The target is a GIY-YIG domain-containing protein from Bacteroidota.

Target sequence: MYWVYILYSKKIDKFYIGSTSNIQNRVEFHNSDYNKIWSRRGKPWELVFSHTFDTNTEALKAEKHIKRQKSRTYISKLINEGWKYKLMPR

Starting nanobody (VHH), numbered sequentially along the chain: EVQLVESGGGLVQPGRSLTLSCAASGSTSSSYRMGWYRQAPGKQRELVAAIAHNFKNYADSVKGRFTISRDNAKNSIYLQMNSLRPEDTALYYCARRDLFSSDAIYWGQGTQVTVSS

All structures and outcomes here are computed predictions, with nothing measured at the bench.

## Mutant 1: F55L, D103G

Binder F55, in CDR2, rests against target Y8, F15, V48 and I79, while D103, in CDR3, only grazes target S50, H51 and T52. The F55L/D103G mutant is predicted to be a worse binder than the parent, here the starting design. It has no reliable placement on the target. Leucine may underfill the partly aromatic patch, though the two mutations are not separated.

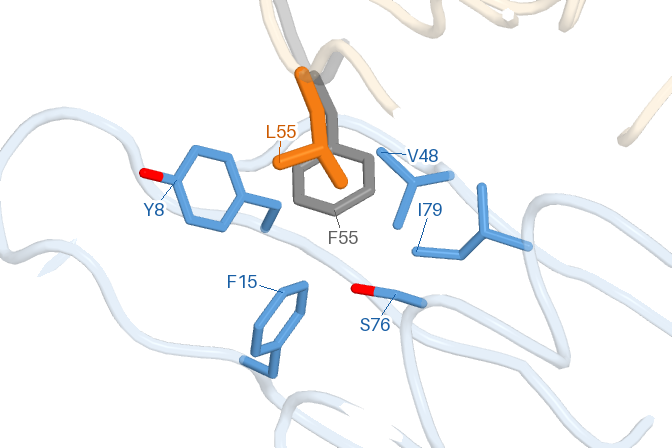
F55L with target Y8, F15, V48, S76 and I79; close-ups show the old side chain gray, the new one orange and target residues blue. Dashes in these pictures mark polar contacts in a single prediction; only those that persist from model to model count as bonds in the text.

## Mutant 2: R33N, L99S

Binder R33, in CDR1, contacts and hydrogen-bonds to target helix residues I79 and N80. Binder L99, in CDR3, lies along target L47, V48 and F49, with a backbone hydrogen bond to S50. The R33N/L99S substitutions reduce predicted affinity and are dropped. The binding mode is uncertain, but either shorter, polar side chain could leave target surface uncovered.

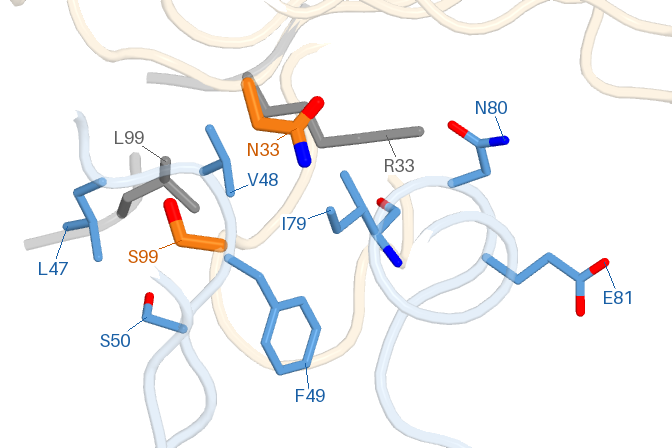
L99S and R33N laid onto the parent's pose, with target L47, V48, F49, S50, I79, N80 and E81.

## Mutant 3: F55V

F55V alone replaces the binder ring that covers target Y8, F15, V48 and I79. It appears to compromise modelled binding, so F55 stays. No dependable pose emerges. Valine is still hydrophobic, which suggests that this patch also needs the reach or flat face of phenylalanine.

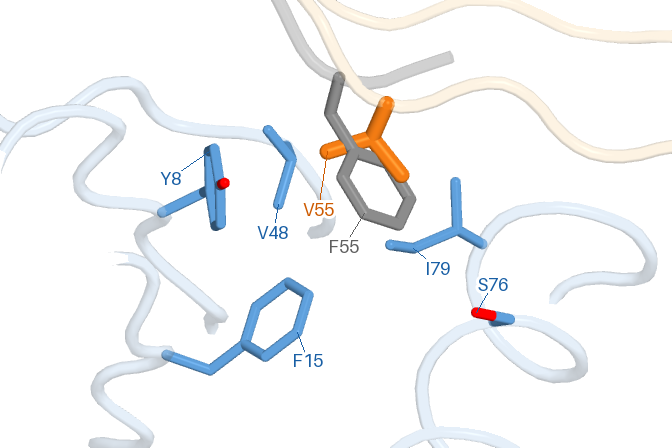
F55V with target Y8, F15, V48, S76 and I79.

## Mutant 4: R33Y, F55I

R33Y changes the binder residue bonded to target I79 and N80, and F55I removes the ring beside target Y8 and F15. This mutant is predicted to bind worse than the parent and is discarded. Its contacts cannot be assigned. Isoleucine is beta-branched like valine and may fit poorly for the same reason, leaving the effect of tyrosine unknown.

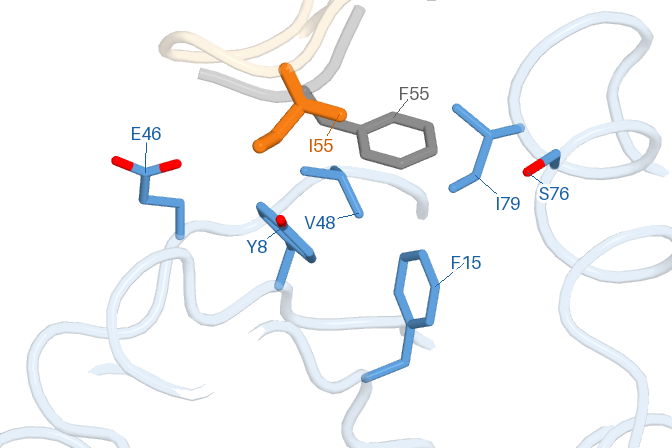
F55I laid onto the parent's pose, with target Y8, F15, E46, V48, S76 and I79.

## Mutant 5: F55V, D103L

F55V again takes the binder's ring off the target's hydrophobic patch, now with D103L at the fringe of target S50, H51 and T52. The pair lowers computed affinity, and the parent stands. The pose is unresolved, but leucine at 103 evidently does not make up for valine at 55.

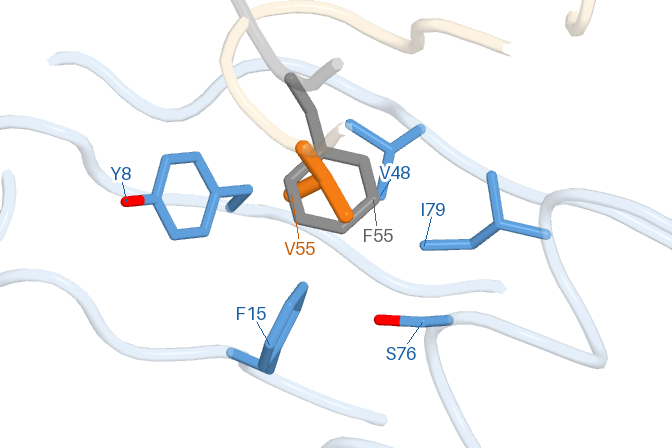
F55V beside target Y8, F15, V48, S76 and I79.

## Mutant 6: R97F, D103M

Both charged CDR3 residues meet the target only lightly, binder R97 at target S50 and G82, and binder D103 at target S50 through T52. R97F/D103M appears to weaken predicted binding and is not kept. There is no trustworthy pose, and such faint original contacts do not explain the loss. One or both charges may help shape the loop.

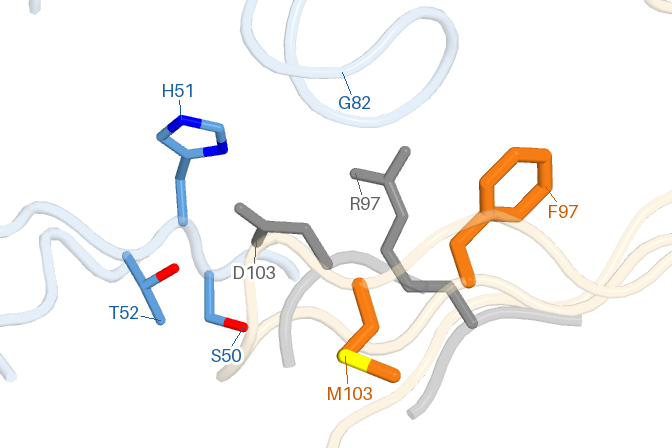
D103M and R97F laid onto the parent's pose, with target S50, H51, T52 and G82.

## Mutant 7: S101D

S101D adds a negative charge at a binder CDR3 position with no consistent target contact. The mutant is a worse predicted binder than the parent, so serine remains. Its placement is uncertain, and contacts offer no explanation. Aspartate might disturb the loop that presents binder L99.

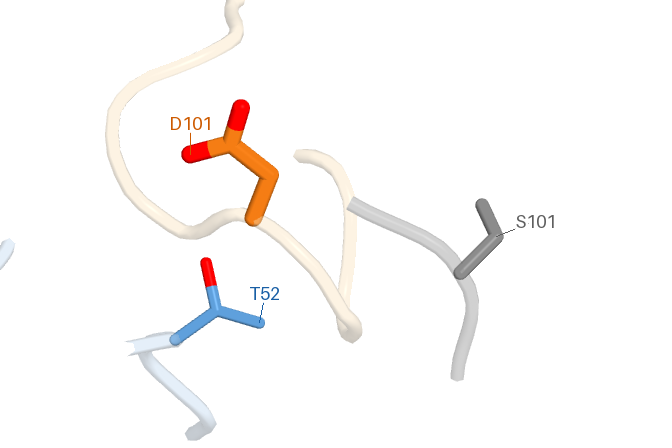
S101D laid onto the parent's pose, with target T52.

## Mutant 8: F100Q

Binder F100, in CDR3, touches target I23, Q24, V27 and L47. The F100Q substitution is roughly neutral for predicted affinity and is not adopted. Glutamine keeps only the contact with target L47, so the ring's broad footprint probably contributes less than its size suggests.

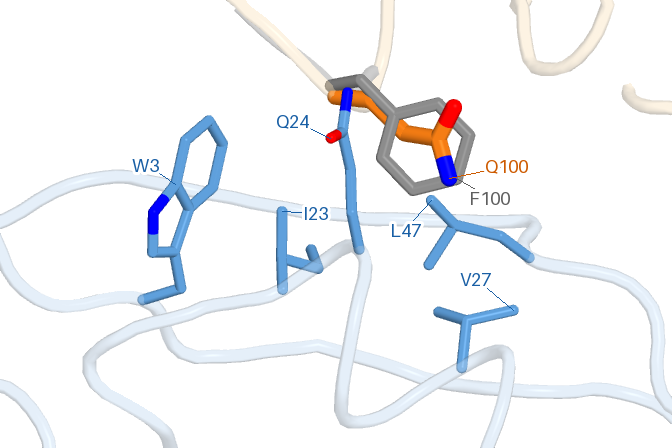
F100Q with target W3, I23, Q24, V27 and L47.

## Mutant 9: H53N

Binder H53, in CDR2, leans on target E46. H53N appears about neutral in the prediction, and the parent is retained. The mutant cannot be placed reliably, so the inference that a smaller polar residue can stand in for histidine is tentative.

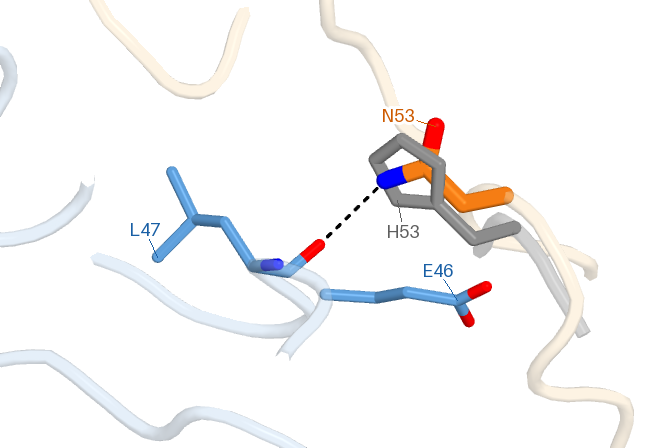
H53N with target E46 and L47.

## Mutant 10: L99E

L99E puts an acid where the binder's leucine covers target L47, V48 and F49 and bonds through its backbone to S50. The mutant is computed to bind worse than the parent and is set aside. No clear pose results. Burying a carboxylate against this nonpolar strand is likely costly, and the loss in the mutant carrying L99S fits the same preference for a hydrophobic residue.

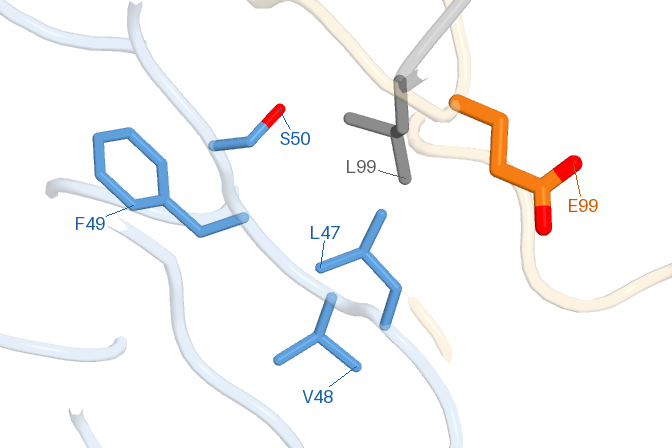
L99E with target L47, V48, F49 and S50.

## Mutant 11: F100V

F100V shrinks the binder side chain that spans target I23, Q24, V27 and L47. The substitution leaves predicted affinity about the same and is not carried forward. Valine reaches only target I23, while binder D103 gains contact with target T52. As with glutamine, position 100 seems to manage without a ring.

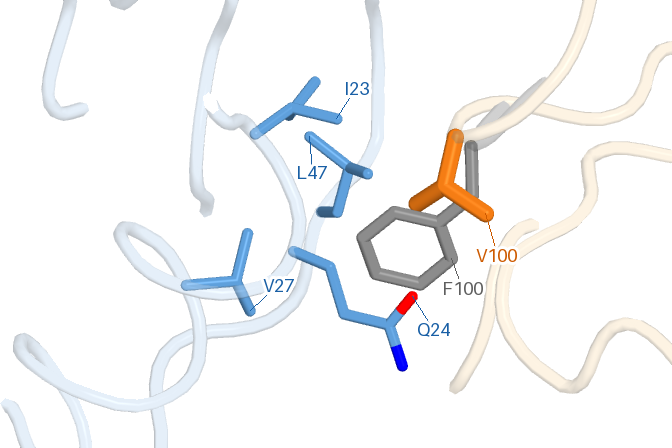
F100V with target I23, Q24, V27 and L47.

## Mutant 12: R33F, F100L

Binder R33 hydrogen-bonds to the backbone of target I79 and N80 and to the N80 side chain; binder F100 contacts target I23, Q24, V27 and L47. R33F/F100L appears to boost predicted binding, and this mutant becomes the parent.

Binder F33 lies against target I79 and N80 without those hydrogen bonds, and L100 keeps target I23 and L47. Binder D103 gains a hydrogen bond to the target T52 backbone. A ring may cover the target helix without the cost of stripping water from arginine. The tolerance at 100 makes that plausible, but neither mutation is tested alone.

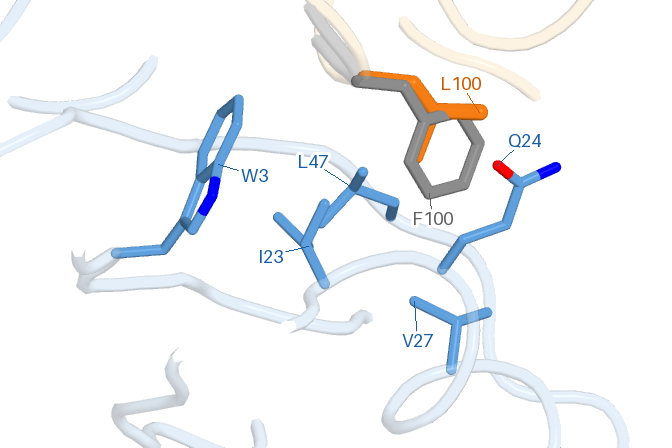
F100L with target W3, I23, Q24, V27 and L47.

## Mutant 13: H53L

H53L makes the binder side chain next to target E46 nonpolar. The mutant is predicted to be a worse binder than the parent and is dropped. Binder L53 and F55 form backbone hydrogen bonds to target E46, but packing is lost between binder F33 and target N80, binder A52 and target V48, and binder N54 and target E46. Accommodating leucine beside the acid may shift CDR2 and loosen its neighbours.

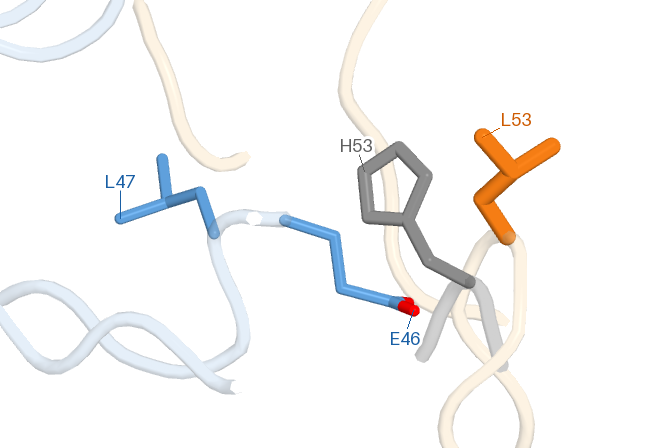
H53L with target E46 and L47.

## Mutant 14: H53Y, L99Q

H53Y enlarges the binder residue at target E46, and L99Q makes the one on target L47, V48 and F49 polar. Together they sharply reduce predicted affinity, and the parent stands. The complex has no well-defined arrangement. Both mutations resemble earlier unfavorable ones, so crowding at 53 and lost hydrophobic cover at 99 may both contribute.

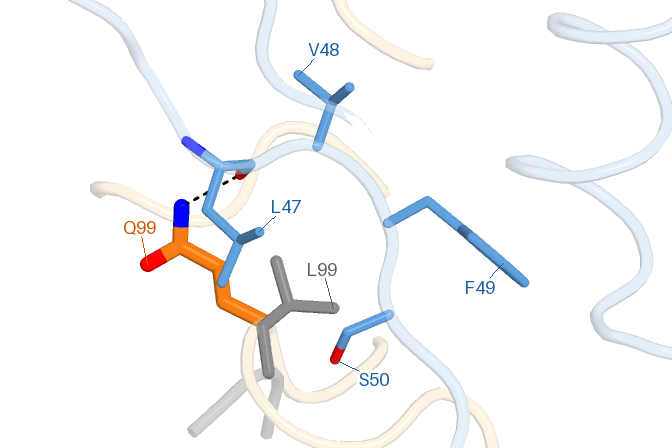
L99Q with target L47, V48, F49 and S50.

## Mutant 15: N57T, S102P

In the parent, binder N57 of CDR2 touches and hydrogen-bonds to target N80, while S102 of CDR3 has no lasting target contact. N57T/S102P appears to strengthen modelled binding, and both mutations are carried forward.

Binder T57 still touches target N80, and P102 now sits against target S50, H51 and T52. Binder L100 leaves target L47, and binder D103 loses its packing and hydrogen bond with target H51. Proline may stiffen CDR3 while offering its ring to the strand, although its share cannot be separated from threonine's.

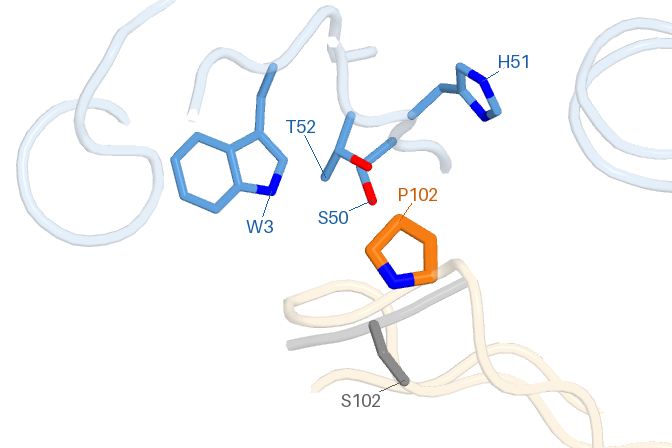
S102P with target W3, S50, H51 and T52, the parent laid onto the mutant's pose.

## Mutant 16: N54S, D103G

Binder N54, in CDR2, contacts target K10 and E46, bonding to E46 through both backbone and side chain. Binder D103 hydrogen-bonds to target T52. The N54S/D103G mutant is predicted to bind about as well as the parent and is not adopted.

Serine keeps the target K10 contact and the bonds to E46, so a small polar residue seems sufficient. Glycine makes no stable contact, but binder L100 gains packing with target I23 and a backbone hydrogen bond to target W3, which may compensate.

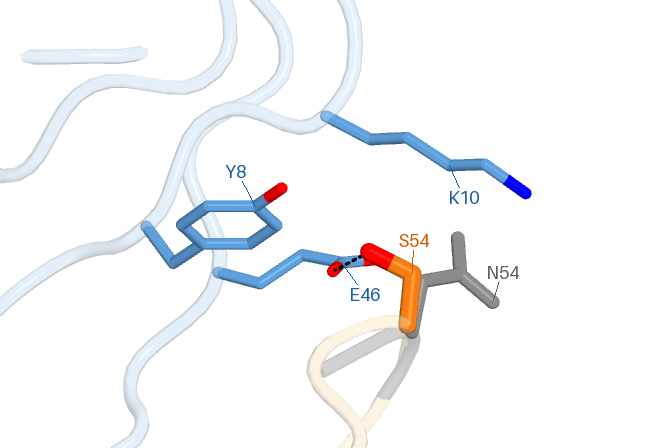
N54S with target Y8, K10 and E46.

## Mutant 17: H53G

H53G removes the binder side chain resting on target E46. The substitution enhances predicted affinity and enters the parent. Glycine only brushes target E46, L47 and V48, so added contact does not explain the gain. With asparagine neutral and leucine unfavorable, CDR2 may benefit from the room or backbone freedom that glycine provides.

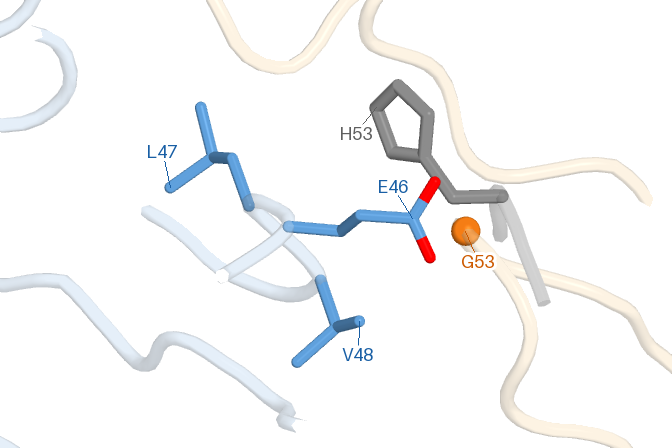
H53G with target E46, L47 and V48.

## Mutant 18: K56I, D103Q

Binder K56, in CDR2, makes no regular contact with the target, and binder D103 hydrogen-bonds to target T52. K56I/D103Q appears to improve computed binding, and both are kept.

Binder I56 likewise stays clear of the target, and Q103 only skims target M1 and T52. Binder F55 gains contact with target S76, while binder P102 loses one with target W3. The mutated residues' own contacts do not account for the result; a small repositioning of the loops might.

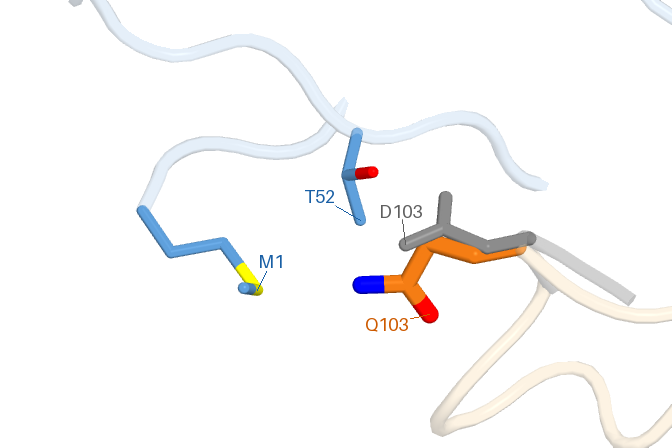
D103Q with target M1 and T52.

## The final design

Mutant 18 is the best design overall, carrying R33F, H53G, K56I, N57T, F100L, S102P and D103Q. It is predicted to bind far better than the starting nanobody, with moderate confidence in the modelled interface.

Final sequence: EVQLVESGGGLVQPGRSLTLSCAASGSTSSSYFMGWYRQAPGKQRELVAAIAGNFITYADSVKGRFTISRDNAKNSIYLQMNSLRPEDTALYYCARRDLLSPQAIYWGQGTQVTVSS

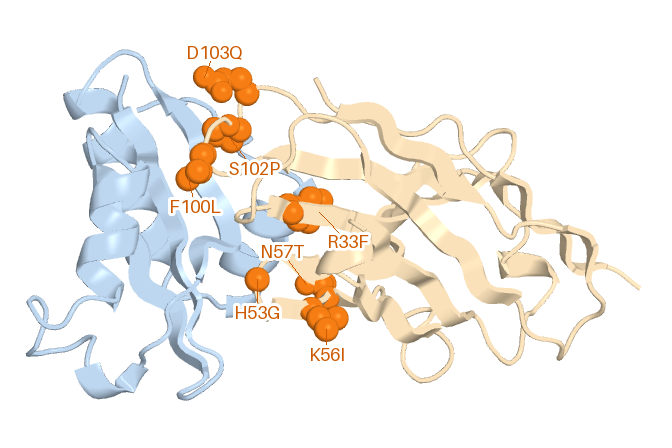
The final complex, with the target pale blue, the binder pale orange and side chains that differ from the start as orange spheres.

## What this target wants

The predictions favor a binder that covers both the target strand from E46 to T52 and the helix bearing I79 and N80. The best-supported anchors are an aromatic ring at binder 55, against target Y8, F15, S76 and I79, and a hydrophobic leucine at binder 99, along target L47 to F49 with a backbone bond to S50.

Around target N80, the favored binder has F33, a hydrogen-bonding T57, and its own framework Y37 and L47, neither of which is varied. Along the strand, it has A52 on target V48, glycine at 53, a small hydrogen-bonding residue at 54 for target E46, and proline at 102 on target S50 to T52. Support for binder F33, T57 and P102, as for I56 and Q103, comes only from paired mutations. Binder position 100 is permissive, and the hydrogen bond from 103 seems dispensable.

The predictions disfavor smaller aliphatic residues at binder 55, a charged or probably any polar residue at 99, leucine and possibly other bulky residues at 53, aspartate at 101, and hydrophobic replacements at 97 and 103 together.